# Minibinder variants against GrpE

The target is the nucleotide exchange factor GrpE from an Acidobacteriota bacterium.

Target sequence: MELSKEQRKFYEETREMARKEIEDIEKKIEEELARVKQRLIDLQNAKKAARQIYDGACSRLGVKSDLAESTVDIPKEMSS

Starting minibinder sequence: LKEVDRKVAKTLKKKVKTAAKMRKVGRDYMKAMEDLIENNAATPEAVRKVREKFKRQSAKLMKKLRKLVAEVKGLVDEDERLLAEARASV

Folding the sequences together gives this model.
């Protein structure tokens, strides 16, 4: 008597609908962030590879690498 | 190069903050729905009002998130172009 089967079903359906709507939006957010994150990872890897080639050439020539100081914020791009 | 990297980092902080606000909107939505149910006040009209508020708030934040994503994409594209120019000059 406290809750009819129809009331209980409505409440359960309402709760599930809200959960699914929230999950759908969170999934869309994660998809947006993942796309940008992957591009940033690829860029950082390309910068790292270019830096290593430049530093290696400088080392073979006995010249100090003067570009290294500008790109040391890789740890800032931690996974979210 | 440094200017673009700094702008990327700043925009990423805004994206993280916007995502956190969206999570709060979701928590507020679930709590409001749970409160209606627990108080036997979950009429179709009350549910509709709570859901419409959630949709309005989430649409606003999603629009902001999409704008920030587009900004990061533009900054990354520029950074890739500058890197390609640097490699070509070697």

Every structure and change in binding described here is computed, and none is measured.

## p.Arg51Lys

Predicted affinity is lower with p.Arg51Lys, and the starting design remains the current lead. Arg51, in the binder's second helix, lies against target Met17 and Glu21 and forms a salt bridge with the glutamate. Lysine keeps the charge but lacks the broad guanidinium group, which may matter here. The variant cannot be placed reliably on the target, so its contacts are unknown.

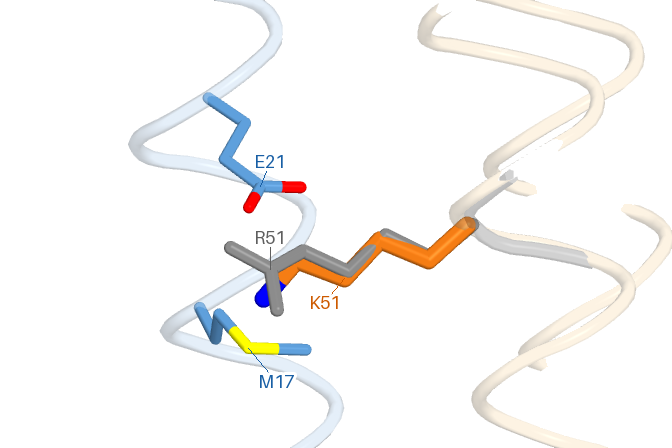
The p.Arg51Lys variant overlaid on the earlier design's pose, with the old side chain gray, the new one orange, and target Met17 and Glu21 blue. In every panel, a dashed line is a polar contact in that particular model; the description keeps to bonds found in a majority of the models.

## p.Val72Phe

The modelled interface improves with p.Val72Phe, and this variant becomes the current lead. Valine at this second-helix position touches only target Val36, whereas phenylalanine also reaches Arg39. The ring probably helps by covering more nonpolar surface, including the arginine's aliphatic stem.

Contacts shift elsewhere too. Binder Leu12 trades target Leu40 for Pro75, binder Val16 meets target Glu77, and binder Lys15 leaves target Leu33. Binder Lys73 also no longer sits near the like charge of target Arg39.

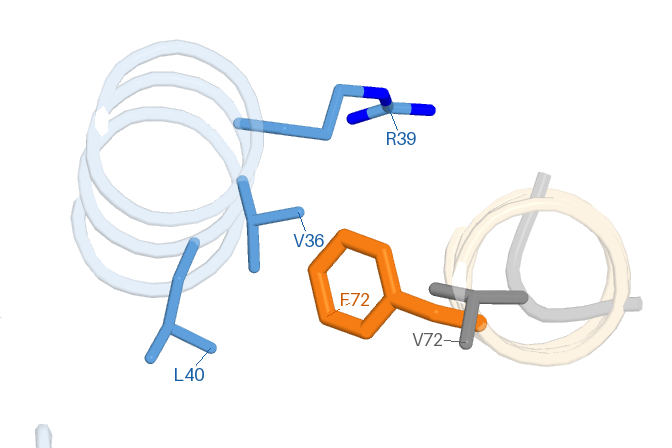
Binder p.Val72Phe beside target Val36, Arg39 and Leu40.

## p.Ala42Thr

The p.Ala42Thr variant comes out behind in the prediction and is dropped. Ala42, in the loop between the binder's helices, rests on target Tyr11. Threonine keeps that contact and adds target Phe10, so the contacts alone do not explain the loss. A branched, partly polar side chain may fit this turn less comfortably.

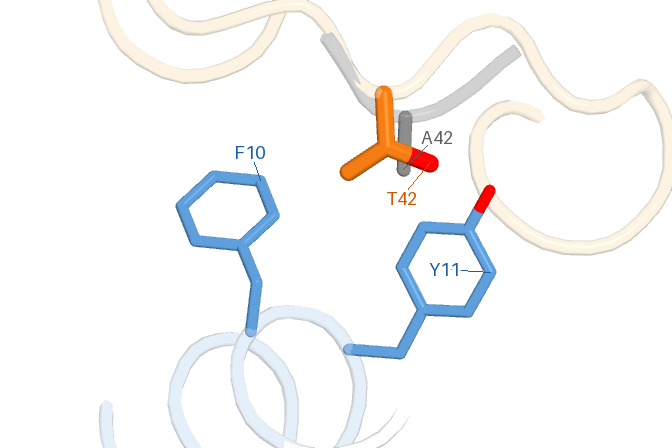
Binder p.Ala42Thr with target Phe10 and Tyr11.

## p.Asp5Ala

The mutation p.Asp5Ala is predicted to destabilize the complex greatly and is not kept. Near the start of the binder's first helix, Asp5 forms a salt bridge with target Lys47, hydrogen bonds to target Ser70, and lies against Ser70 and Val72 in the target's loop. Alanine merely touches Ser70. The carboxylate appears to tie the binder to the target's helix and loop at once, which a methyl group cannot do.

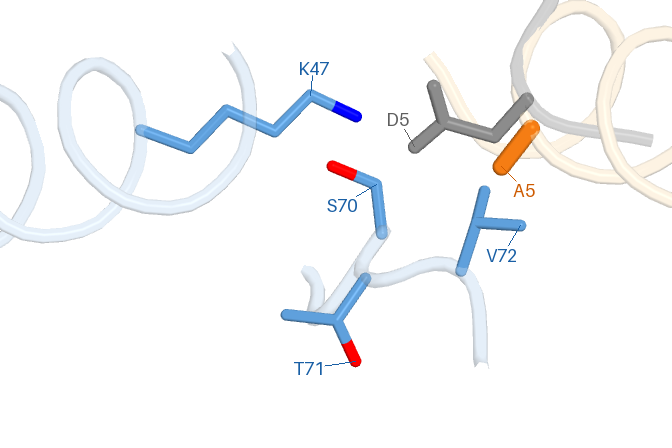
Binder p.Asp5Ala among target Lys47, Ser70, Thr71 and Val72.

## p.Leu12Tyr

By the score, p.Leu12Tyr is inferior to the current lead. Leu12, in the binder's first helix, nestles against Pro75 and Met78 of the target's loop. Tyrosine contacts target Val36 instead, while binder Asp5 loses target Val72 and binder Val16 loses target Pro75 and Glu77. The bulkier ring seems to disturb how the loop lies along the binder.

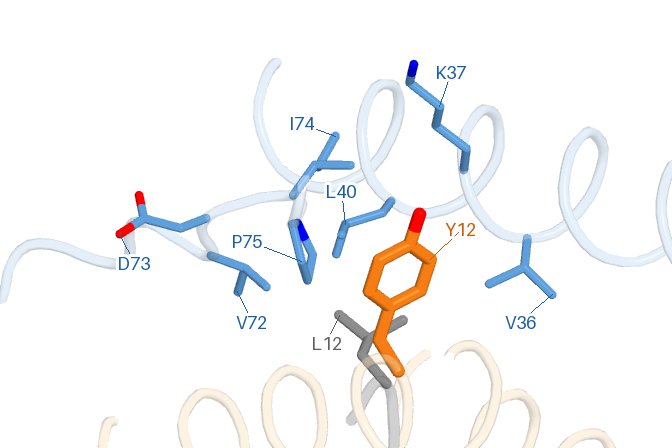
Binder p.Leu12Tyr with target Val36, Leu40 and the loop from Val72 to Pro75.

## p.Phe72Asp

With p.Phe72Asp the modelled interface deteriorates, so phenylalanine stays. The ring covers target Val36 and Arg39, but aspartate only grazes Val36, and binder Val76 loses its contact with target Leu43. No salt bridge appears despite the nearby arginine. Together with the valine comparison, this suggests that binder position 72 benefits from nonpolar bulk more than from complementary charge.

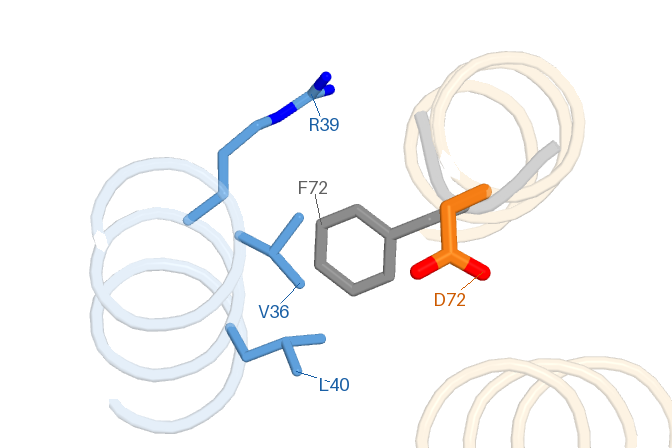
Binder p.Phe72Asp facing target Val36, Arg39 and Leu40.

## p.Glu80Gln

Predicted affinity falls with p.Glu80Gln, which is set aside. Glu80, in the binder's second helix, makes a salt bridge with target Arg39, while glutamine has only a glancing contact with target Leu43. Because the two side chains are nearly the same size, the lost charge is the likely cause.

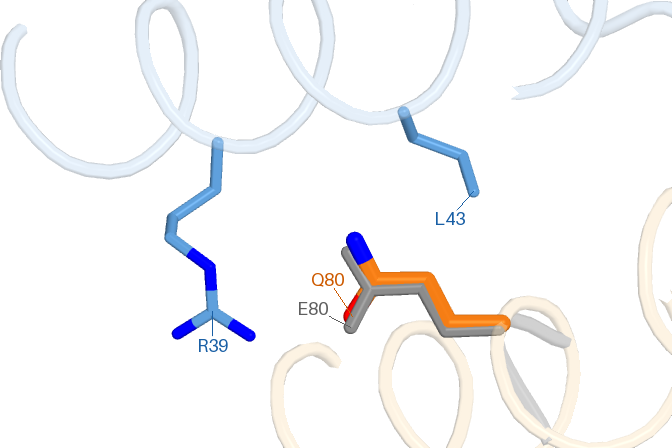
Binder p.Glu80Gln near target Arg39 and Leu43.

## p.Tyr29Val

The p.Tyr29Val variant comes out far behind the current lead in the prediction. From the binder's first helix, Tyr29 lays its ring against target Ala18 and Ile22 and hydrogen bonds to target Glu21. Valine has neither the reach nor the hydroxyl to do the same. That is a plausible explanation, though the variant's modelled placement is too uncertain to show what replaces those contacts.

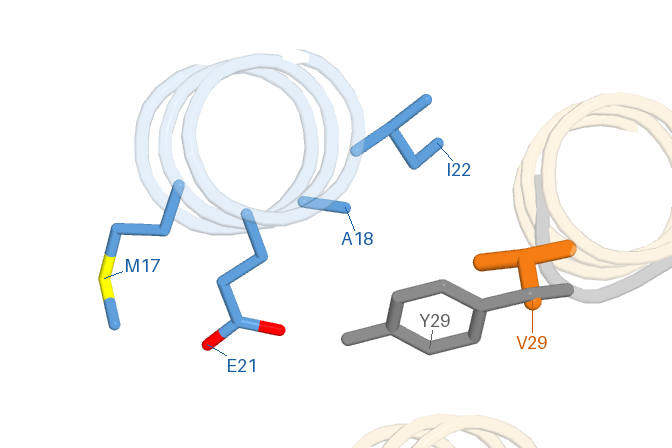
Binder p.Tyr29Val with target Met17, Ala18, Glu21 and Ile22.

## p.Arg87Val

The mutation p.Arg87Val is predicted to stabilize the complex and joins p.Val72Phe in the current lead. Near the end of the binder's second helix, arginine only brushes target Ala50 and Ile53, whereas valine sits firmly against both. A compact nonpolar group probably suits this hydrophobic patch better than a long, charged one.

Nearby, binder Leu83 moves from target Ala46 to Ala50, and binder Val90 gains target Ala57. Farther off, binder Leu12 regains target Leu40.

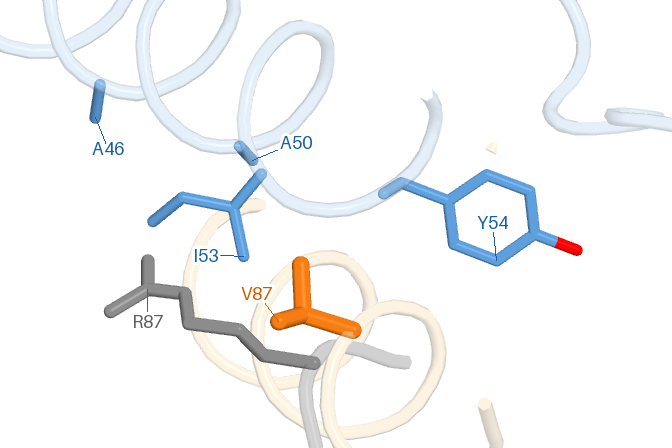
Binder p.Arg87Val beside target Ala46, Ala50, Ile53 and Tyr54.

## p.Val87Leu

Predicted affinity is about the same with p.Val87Leu, so valine is retained. Leucine keeps the contacts with target Ala50 and Ile53 and extends to target Tyr54. However, binder Leu12 loses target Leu40 and binder Leu83 loses target Ala50. The gain and losses may cancel, and either aliphatic side chain seems acceptable here.

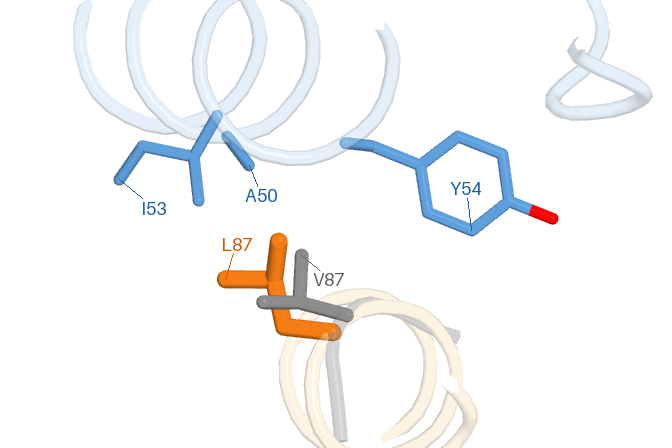
Binder p.Val87Leu with target Ala50, Ile53 and Tyr54.

## p.Pro44Trp

The p.Pro44Trp variant is roughly level with the current lead by the score and is not adopted. Pro44, at the start of the binder's second helix, rests against target Phe10. Tryptophan hardly meets that ring despite its size, so its extra aromatic surface appears to go unused.

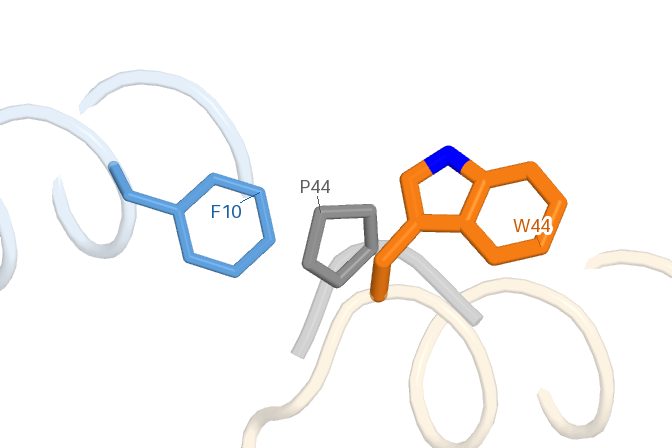
Binder p.Pro44Trp next to target Phe10.

## p.Tyr29Ile

The modelled interface deteriorates sharply with p.Tyr29Ile, and tyrosine stays. Isoleucine holds no consistent contact with the target, giving up tyrosine's packing against target Ala18 and Ile22 and its hydrogen bond to Glu21. Binder Glu34 also stops packing against target Arg15.

New contacts from binder Arg23 to target Ile29 and from binder Met62 to target Lys28 do not compensate. As with valine, hydrophobicity alone seems insufficient, although neither variant separates the ring's contribution from the hydroxyl's.

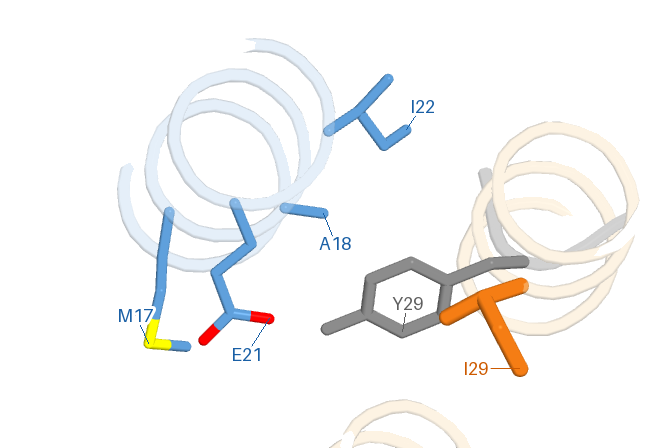
Binder p.Tyr29Ile opposite target Met17, Ala18, Glu21 and Ile22.

## p.Phe54Trp

The prediction is essentially unchanged by p.Phe54Trp, and the current lead stands. Phe54, in the binder's second helix, touches target Ile22 in that design, while tryptophan lies against target Glu21 and Ile25. The larger ring appears to exchange one patch of contact for another of similar value.

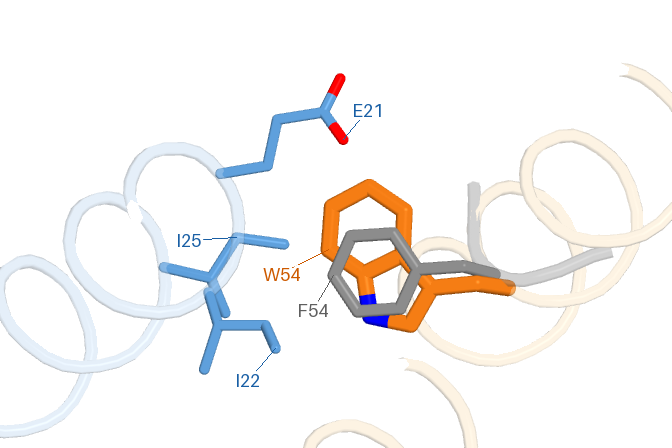
Binder p.Phe54Trp with target Glu21, Ile22 and Ile25.

## p.Lys15Ile

The p.Lys15Ile variant comes out ahead in the prediction and becomes the current lead. Lys15, in the binder's first helix, lies against target Val36, whereas isoleucine makes only faint contact with target Leu33, Val36 and Met78. Its own packing therefore does not explain the gain.

Removing a charge from these nonpolar surroundings may help, as may changes farther along the helix. Binder Ala19 now meets target Leu33, and binder Arg23 gains packing and a salt bridge with target Glu26. In exchange, binder Val16 loses target Met78 and binder Met22 loses target Ile25.

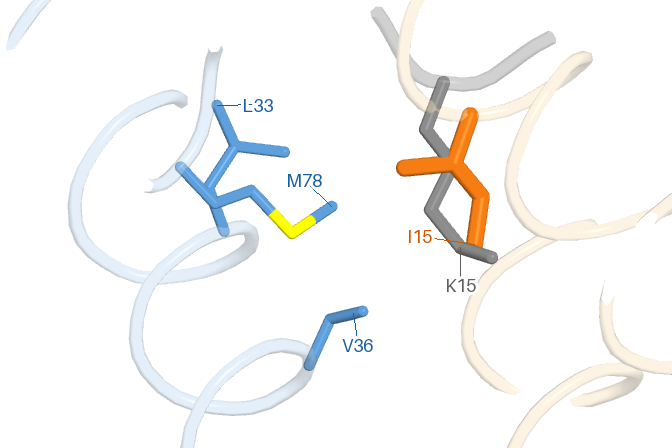
Binder p.Lys15Ile among target Leu33, Val36 and Met78.

## p.Ala86Leu

The mutation p.Ala86Leu has little effect on predicted affinity and is not carried forward. Ala86, late in the binder's second helix, already touches target Tyr54. Leucine keeps this contact and reaches Leu67 in the target's loop, but the added contact brings no evident benefit.

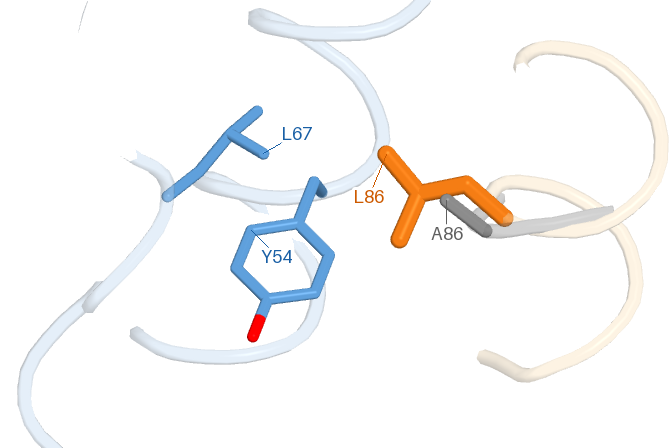
Binder p.Ala86Leu beside target Tyr54 and Leu67.

## p.Asp77Lys

By the score, p.Asp77Lys is about equal to the current lead, which keeps its aspartate. Asp77, in the binder's second helix, forms a salt bridge with target Arg39, and lysine only skims that residue. The charge reversal may be tolerated because binder Glu80 also pairs with the arginine and a flexible lysine can turn its charge away. Salt bridges to the same residue need not matter equally.

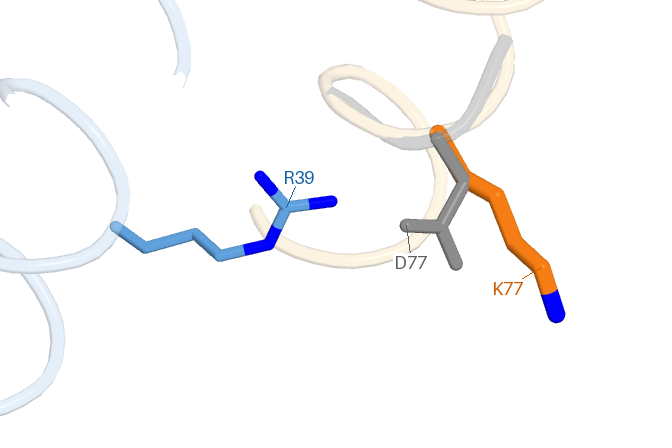
Binder p.Asp77Lys near target Arg39.

## p.Phe54Asn

The modelled interface fares about the same with p.Phe54Asn, and the mutation is not kept. In the current lead, binder Phe54 lies against target Glu21 and Ile25. Asparagine scarcely reaches Ile25, and binder Arg23 loses its packing against target Glu26. Since both a larger ring and a small polar group are tolerated, this position probably contributes little.

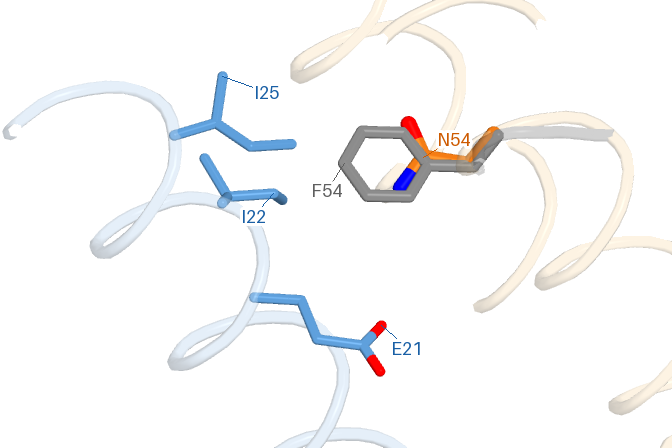
Binder p.Phe54Asn facing target Glu21, Ile22 and Ile25.

## p.Val76Ala

The p.Val76Ala complex is predicted to be about as stable as the current lead's, so valine remains. Val76, in the binder's second helix, contacts target Arg39 and Leu43. Alanine loses Leu43 but still touches Arg39 and adds a backbone hydrogen bond to it. Binder Glu80 also settles against target Leu43 and Ala46, which may offset the smaller side chain.

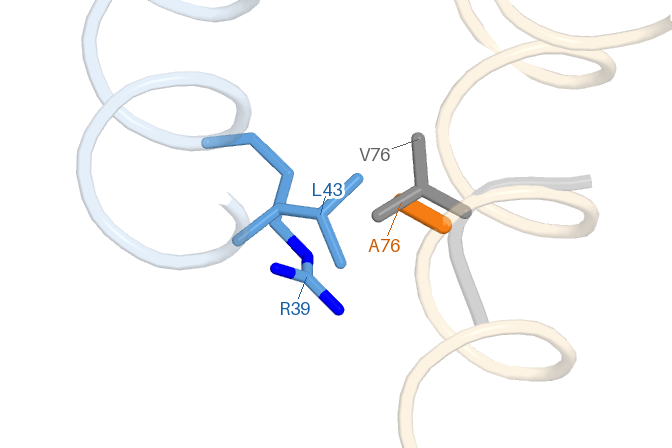
Binder p.Val76Ala with target Arg39 and Leu43.

## p.Lys15Ile + p.Val72Phe + p.Arg87Val

The best design in the series carries p.Lys15Ile + p.Val72Phe + p.Arg87Val. It comes out far ahead of the starting design in the prediction, and its interface is modelled with confidence.

Final sequence: LKEVDRKVAKTLKKIVKTAAKMRKVGRDYMKAMEDLIENNAATPEAVRKVREKFKRQSAKLMKKLRKLVAEFKGLVDEDERLLAEAVASV

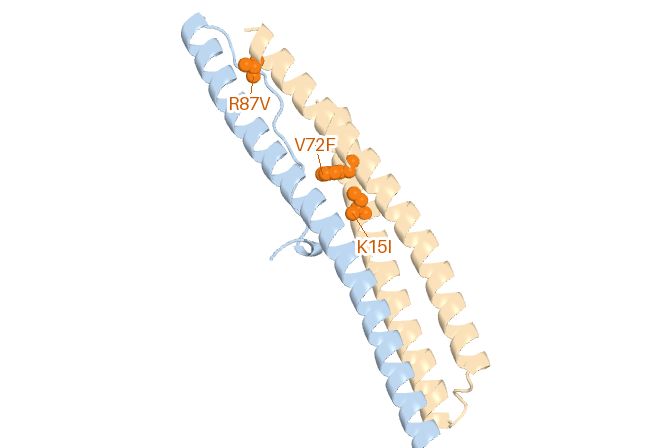
The whole final complex, with the target pale blue, the binder pale orange, and the side chains that differ from the start as orange spheres.

## What the predictions favor against GrpE

The predictions favor nonpolar side chains fitted to the hydrophobic stripe along the target's long helix. Phenylalanine at binder position 72 covers target Val36, Arg39 and Leu40, and valine or leucine at 87 suits target Ala50 and Ile53. Isoleucine is preferred to lysine at binder position 15, perhaps indirectly.

They also favor specific polar anchors. The largest losses come from replacing binder Tyr29, which engages target Ala18, Glu21 and Ile22, and binder Asp5, which pairs with target Lys47. Binder Arg51 opposite target Glu21 and binder Glu80 opposite target Arg39 are worth keeping too, since even conservative replacements lower predicted affinity.

On the binder, the models argue against branched aliphatic residues at 29, loss of the negative charge at 5 or 80, aspartate at 72, tyrosine in place of Leu12, and threonine in place of Ala42. Binder positions 44, 54, 76, 77 and 86 tolerate the replacements tried, but extra bulk at 44, 54 or 86 brings no predicted gain.